Interviewer: What are we starting from, and how does it sit?

The target, archaeal large ribosomal subunit protein eL18: MGVNEKDKREKLALEMKKAAVENDSRFWGDIAKRIRKSKDNLAEVNIGKISRFAATDDTVVVPGVVLGSGRIEEPVKVAALYFSKSARSKIEEAGGKAMTLEELMKENSKGTKVKIIG

The starting design, a 64-residue minibinder: MSEEERDAEIAELRARIFDLADENNYHLPPAFHGILVGGSPAAKRRLLRRVRRRIRRMRRRRAR

Predicted starting complex, target first:
């Protein structure tokens, strides 16, 4: 019997918490908490909002889903739980990157110079 | 079904629901969040049907 999605999300949050302790990162610890609570409050962030808050080459974390409403014309690295197809496409067309939270944590274990939206 | 195939189905169903809502400017009520982030494939299939139905009702009102 496979592990259900709830268990996988909780495993991700646990792994993030462990990595946060190992790297002395309050940022990733806070994101792990948000991921565990997403069943009750999933952040929903449109690319238009990301464009307003982020500058060229910024890194942004959304503890939820990124949706494709609005415009984004500058390259921004965006890490989230989920992306709609339109959101991913628009981010990439602007020269940015749509990535997983795990991928970003591997690249930036301290979570320095990262903006949270949602 | 393998764990990888089940994981792929879950991800596909979740993506279909998000994409459908996004394409139609339909806001997913917070009540749906638990199914989206942790529900079984069966629960997600039922949610997809419900979202499709709500979008069809929304379209009919706009067309009148």
């Amino acid at each position: 019997m496979g592990v259900n999605e709830k268990d996988k999300r909780e495993k991700l949050a646990l792994e993030m918490k462990k990595a946060a302790v190992e790297n002395d990162s309050r940022f990733w610890g806070d994101i792990a908490k948000r991921i565990r609570k997403s069943k009750d409050n999933l952040a929903e962030v449109n690319i238009g909002k990301i464009s307003r808050f982020a500058a060229t080459d910024d890194t942004v974390v959304v503890p939820g889903v990124v949706l494709g409403s609005g415009r984004i014309e500058e390259p921004v690295k965006v890490a989230a739980l989920y992306f709609s197809k339109s959101a991913r496409s628009k981010i990439e067309e602007a020269g940015g990157k749509a990535m997983t939270l795990e991928e970003l944590m591997k690249e930036n274990s301290k979570g320095t110079k990262v903006k949270i939206i949602g | 079904m393998s764990e990888e195939e089940r994981d792929a189905e879950i991800a596909e169903l979740r993506a279909r629901i998000f994409d459908l809502a996004d394409e139609n400017n339909y806001h997913l009520p917070p009540a749906f969040h638990g199914i989206l982030v942790g529900g079984s494939p069966a629960a997600k299939r039922r949610l997809l049907r419900r979202v499709r139905r709500r979008i069809r009702r929304m379209r009919r009102r706009r067309a009148r």

Designer: Every structure and outcome here is computed, and none is measured. The binder's first helix runs from the target's Glu5 and Lys8, across Leu42, Val65 and Tyr82, to Ser84 and Lys85. Its second helix lies against the target's Ser38 to Glu44, and its third reaches Glu5. This design is our initial incumbent, the best so far, on which changes are made and against which they are judged.

Interviewer: In the first helix, the binder's Asp19 hydrogen-bonds to the backbone of the target's Lys85. What does D19N do?

Designer: Predicted affinity decreases. Asn19 keeps that bond, while the binder's His33 loses its bond to the target's Glu44. Giving up negative charge beside a lysine may be the cost.

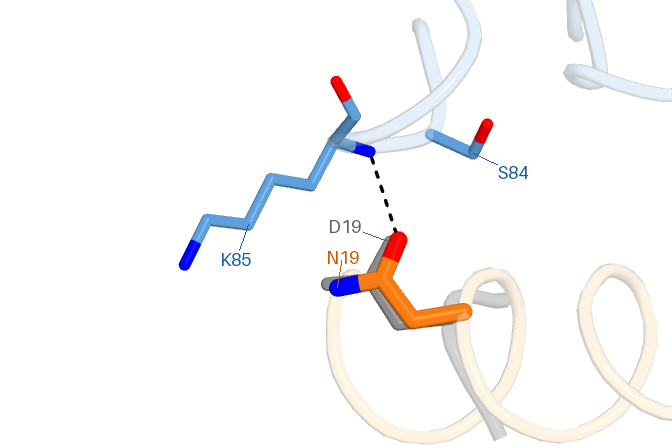
D19N near the target's Ser84 and Lys85, with the old side chain gray, the new one orange and target residues blue. Here and below, any dashes link polar atoms that lie close in one sampled model; the text counts only contacts that most of the models share.

Interviewer: The binder's Arg14, in the same helix, forms a salt bridge with the target's Glu5 and rests against Tyr82. How about R14Y?

Designer: It is computed to be strongly unfavorable, with no reliable binding mode. Tyrosine can pack but cannot supply the positive charge that probably anchors this helix to Glu5.

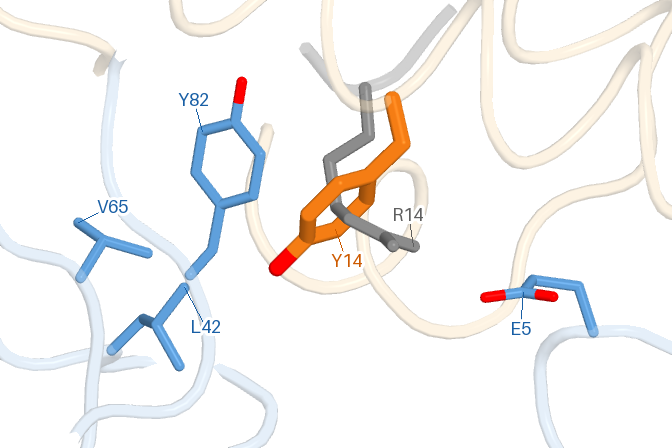
R14Y with the target's Glu5, Leu42, Val65 and Tyr82.

Interviewer: Now take D19F, L28Y and V37A together. Besides Asp19, these replace the loop residue Leu28, which grazes the target's Glu44, and the second helix's Val37, which nestles against the target's Arg9, Ser38, Lys39, Leu42 and Tyr82.

Designer: Predicted affinity decreases sharply, and the placement becomes uncertain. Alanine might leave Val37's niche underfilled, but the effects cannot be separated.

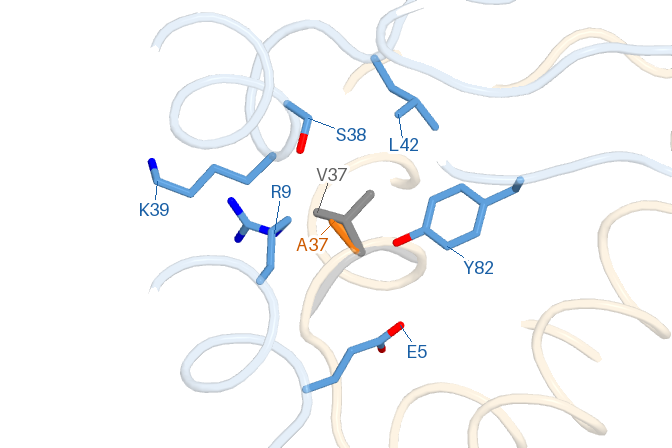
V37A, overlaid on the incumbent's pose, with the target's Arg9, Lys39, Leu42 and Tyr82.

Interviewer: The first helix's Phe18 lies on the target's Leu42, Val65 and Tyr82. What happens with F18Y?

Designer: The change is computed to be highly unfavorable, and no convincing complex emerges. The added hydroxyl probably crowds this hydrophobic patch or is buried without a partner.

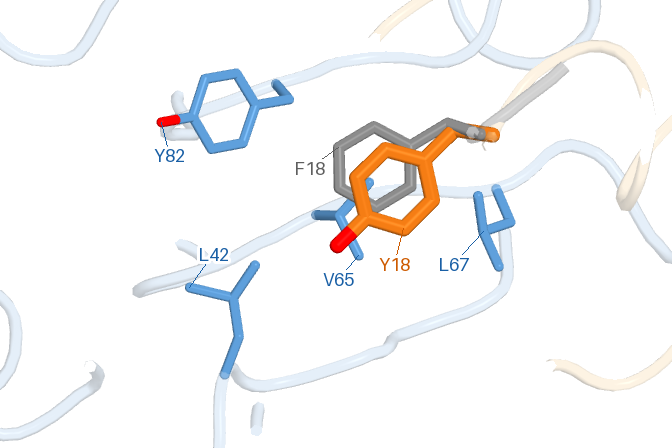
F18Y with the target's Leu42, Val65, Leu67 and Tyr82.

Interviewer: What about E3Q, I10Y and D19A, all in the first helix? Glu3 brushes the target's Val3, Ile10 leans on its Glu5, and Asp19 bonds to its Lys85.

Designer: There is a large decrease in predicted affinity, with no dependable pose. Alanine removes Asp19's polar group and tyrosine adds bulk near Glu5, so either could contribute.

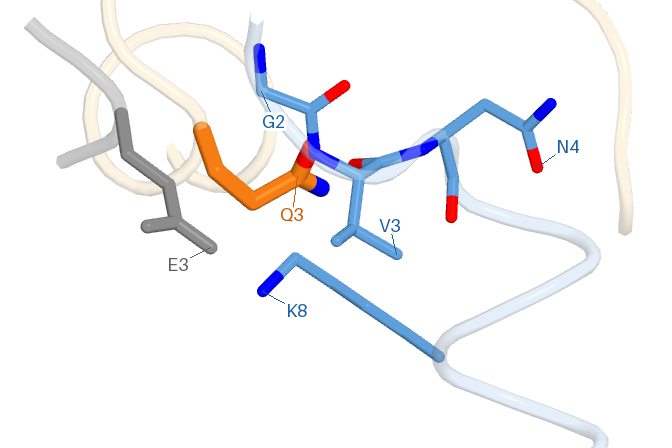
E3Q, overlaid on the incumbent's pose, with the target's Gly2, Val3, Asn4 and Lys8.

Interviewer: Suppose E3Q and L28Y, at those light contacts, join H33R. The second helix's His33 touches the target's Lys39 and Leu42, and hydrogen-bonds to Leu42's backbone and to Glu44.

Designer: The combination is computed to be very unfavorable, and the docking is unresolved. Arginine may be too long to reproduce histidine's bonds, though it is not tested alone.

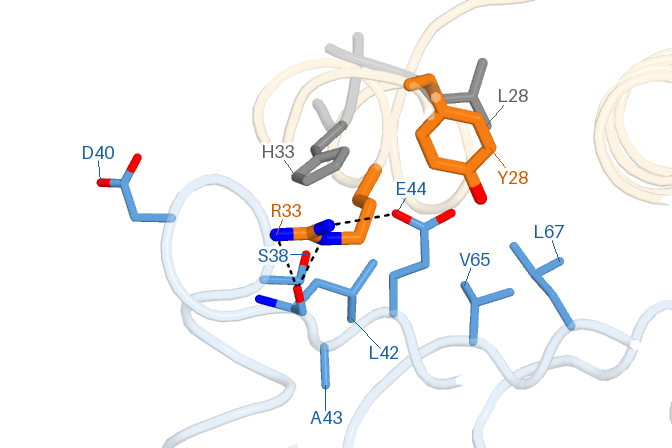
H33R and L28Y with the target's Asp40, Leu42, Glu44 and Val65.

Interviewer: In the third helix, the binder's Lys44 makes a salt bridge with the target's Glu5. And K44E?

Designer: Predicted affinity decreases steeply, leaving no trustworthy pose. The likely reason is that attraction becomes repulsion between neighboring carboxylates.

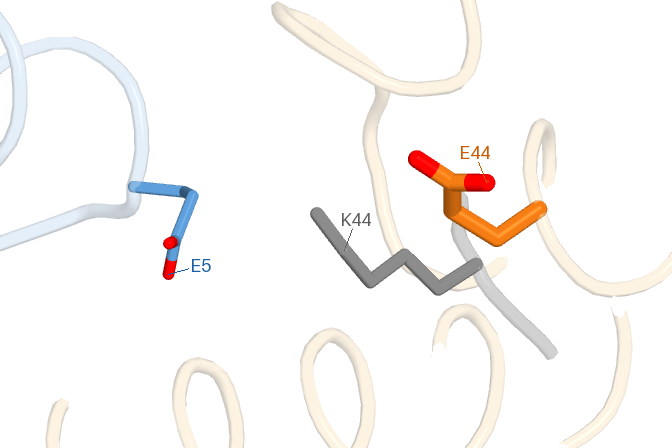
K44E with the target's Glu5.

Interviewer: Consider L28F, H33W and K44F, which put large aromatics where the binder meets the target's Glu44, Leu42 and Glu5, respectively.

Designer: Together they are computed to be unfavorable, and the binder's position is unclear. Phenylalanine cannot keep Lys44's salt bridge, which may be part of the explanation.

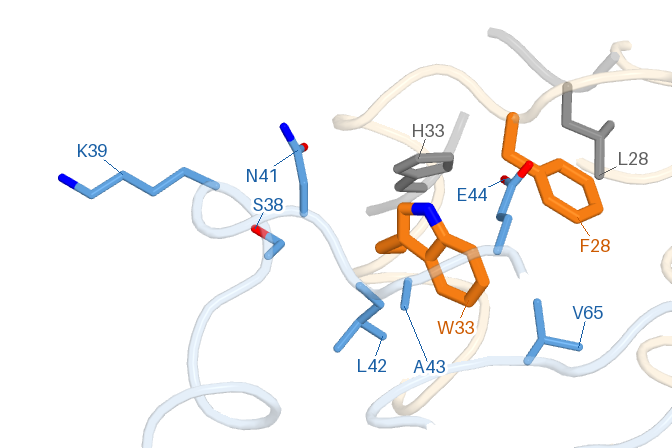
H33W and L28F with the target's Lys39, Leu42, Glu44 and Val65.

Interviewer: The binder's Glu9, in the first helix, has no lasting contact with the target. What comes of E9L?

Designer: Predicted affinity increases, and this becomes the incumbent. Leu9 makes no lasting contact either, so the interface doesn't explain the gain. Leucine might stabilize the binder's own helix.

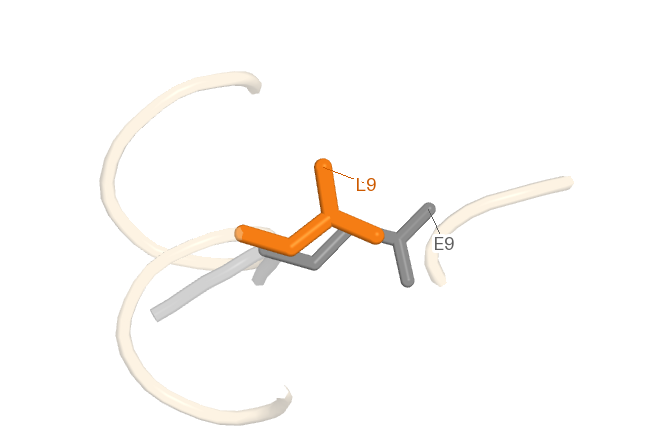
E9L, with no target residue close enough to draw.

Interviewer: On that background, take D22H, L28F and V37L. The first helix's Asp22 touches the target's Leu67 and hydrogen-bonds to Ser84 and the Gly68 backbone. Leu28 still skims the target's Glu44, and Val37 sits among its Arg9, Lys39, Leu42 and Tyr82.

Designer: This design is computed to be strongly unfavorable and has no credible pose. Histidine could disrupt Asp22's bonds, or leucine could overfill Val37's space.

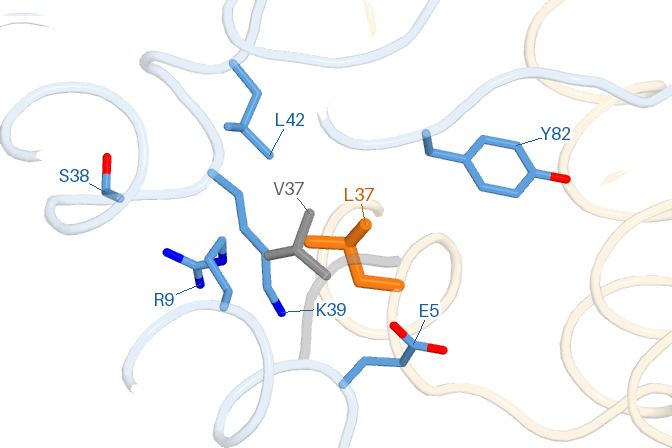
V37L with the target's Arg9, Lys39, Leu42 and Tyr82.

Interviewer: The binder's Pro30, in the second helix, makes no regular contact with the target. How does P30R fare?

Designer: It is computed to be favorable and joins E9L in the incumbent. Arg30 lies against the target's Asn41 and hydrogen-bonds to it, so a long polar side chain probably helps by extending the interface. The target's Glu44 also trades its bond with His33 for a backbone hydrogen bond with the binder's Leu28.

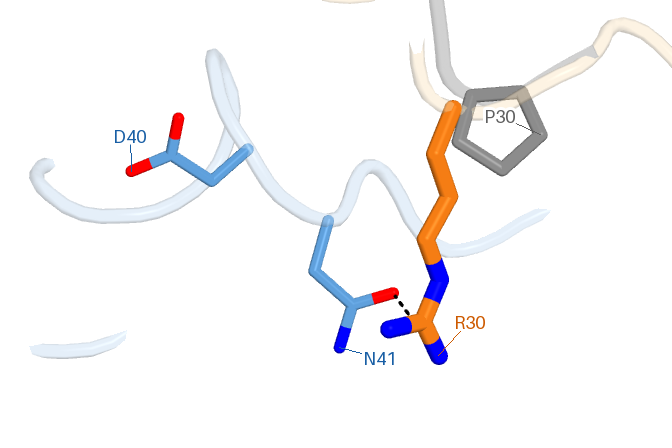
P30R with the target's Asp40 and Asn41.

Interviewer: With Leu9 and Arg30 in place, Phe18 still covers the target's Leu42, Val65 and Tyr82. What does F18Y do here?

Designer: Again predicted affinity decreases greatly, without a reliable pose. Seeing this on both backgrounds suggests that the patch itself has no place for the hydroxyl.

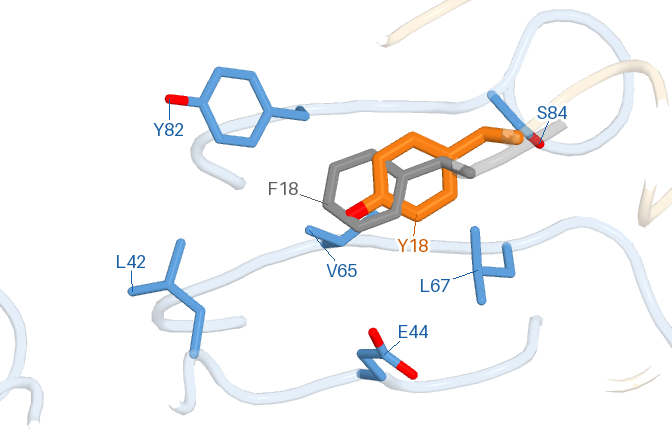
F18Y with the target's Leu42, Val65, Leu67, Tyr82 and Ser84.

Interviewer: What about E3P, I10V and A15Q in the first helix? Glu3 hardly reaches the target's Val3, Ile10 rests on its Glu5, and Ala15 has no persistent partner.

Designer: Predicted affinity increases, so all three enter the incumbent. Pro3 settles against the target's Gly2, Val10 keeps the Glu5 contact, and Gln15 hydrogen-bonds to the target's Phe83 backbone. The binder's Asp19 also packs against Lys85, and Val37 regains a backbone hydrogen bond with the target's Arg9. Glutamine's reach and proline's fit at a helix start could both help, but no single change can be credited.

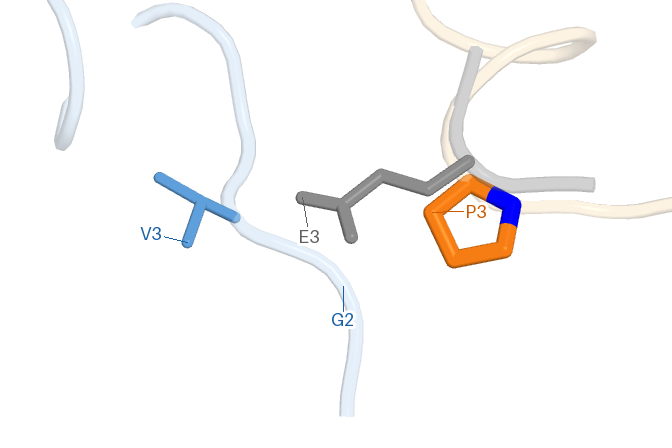
E3P with the target's Gly2 and Val3.

Interviewer: Take D22G, I35V and G38K. Asp22 bonds to the target's Gly68 and Ser84, the second helix's Ile35 only grazes the target's Glu5, and the loop residue Gly38 makes a backbone hydrogen bond with that glutamate.

Designer: The set is computed to be highly unfavorable. Val35 and Lys38 preserve the old contacts, but Gly22 loses aspartate's hydrogen bonds, and Val37 parts from the target's Tyr82. A new bond from the binder's Asn25 to the target's Ser69 apparently cannot compensate. Losing Asp22 is the likeliest cause, though it is not isolated.

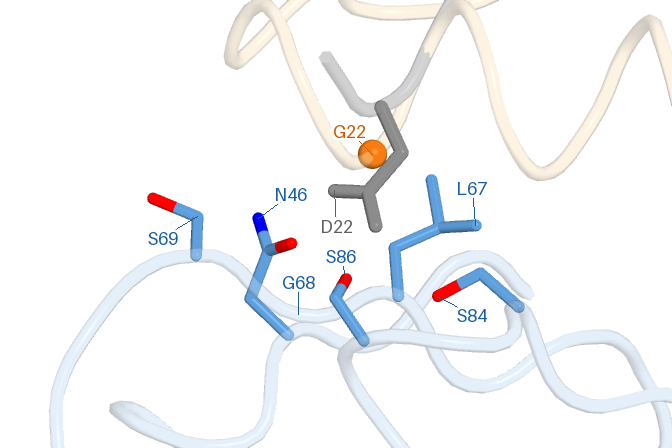
D22G with the target's Leu67, Gly68, Ser69, Ser84 and Ser86.

Interviewer: And F18M, D22P and L28F? They replace the ring on the target's hydrophobic patch, the aspartate bonded to its Gly68 and Ser84, and the leucine near its Glu44.

Designer: A large decrease in predicted affinity follows, with no settled pose. Methionine lacks the flat ring, while proline removes the carboxylate and may distort the helix. The blame could be shared.

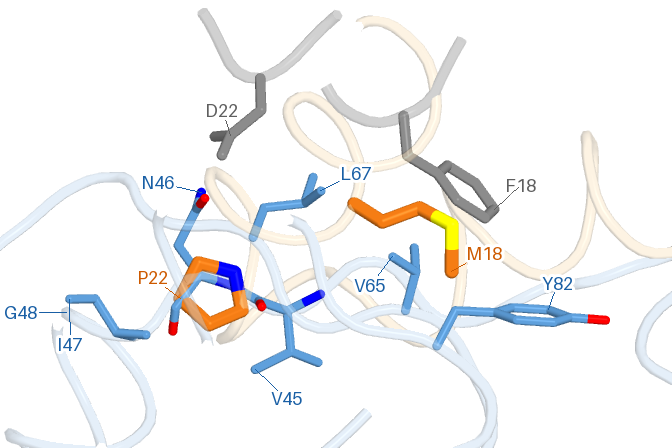
D22P and F18M, overlaid on the incumbent's pose, with the target's Asn46, Val65, Leu67 and Tyr82.

Interviewer: The binder's His33 now contacts the target's Asn41 and Leu42, hydrogen-bonding to the latter's backbone. What does H33W do alone?

Designer: Predicted affinity decreases. Trp33 touches the target's Leu42, Glu44 and Val65 but drops the hydrogen bond. The binder's Arg30 switches from Asn41 to the Leu42 backbone, Phe18 loses Leu42, and Gly34 loses its backbone bond to the target's Lys39. The bigger ring seems to displace its neighbors.

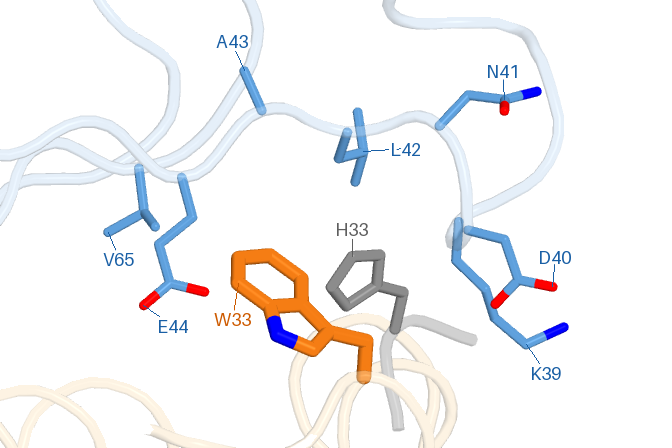
H33W with the target's Lys39, Asn41, Leu42, Glu44 and Val65.

Interviewer: Which design comes out best overall?

Designer: The one carrying E3P, E9L, I10V, A15Q and P30R. Its predicted affinity is far above the starting design's, and its interface is modelled with confidence.

Its sequence is: MSPEERDALVAELRQRIFDLADENNYHLPRAFHGILVGGSPAAKRRLLRRVRRRIRRMRRRRAR

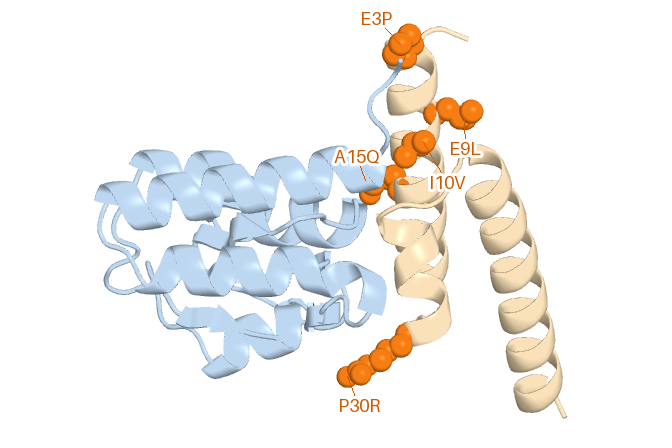
The final complex, with the target pale blue, the binder pale orange and side chains that differ from the start as orange spheres.

Interviewer: So what does this target want from a binder?

Designer: The predictions favor positive side chains at binder positions 14 and 44 around the target's Glu5, and phenylalanine at 18 on its Leu42, Val65 and Tyr82. They favor aspartate at 19 beside the target's Lys85, compact histidine at 33 against its Leu42 backbone, and arginine at 30 reaching its Asn41. Leucine at 9 helps without a steady contact. Asp22 and Val37 look worth keeping, and Pro3, Val10 and Gln15 help as a group, but that evidence comes only from combined changes. The predictions argue against a hydroxyl on the ring at 18, tryptophan at 33, neutralizing Asp19, and removing or reversing the positive charges facing Glu5.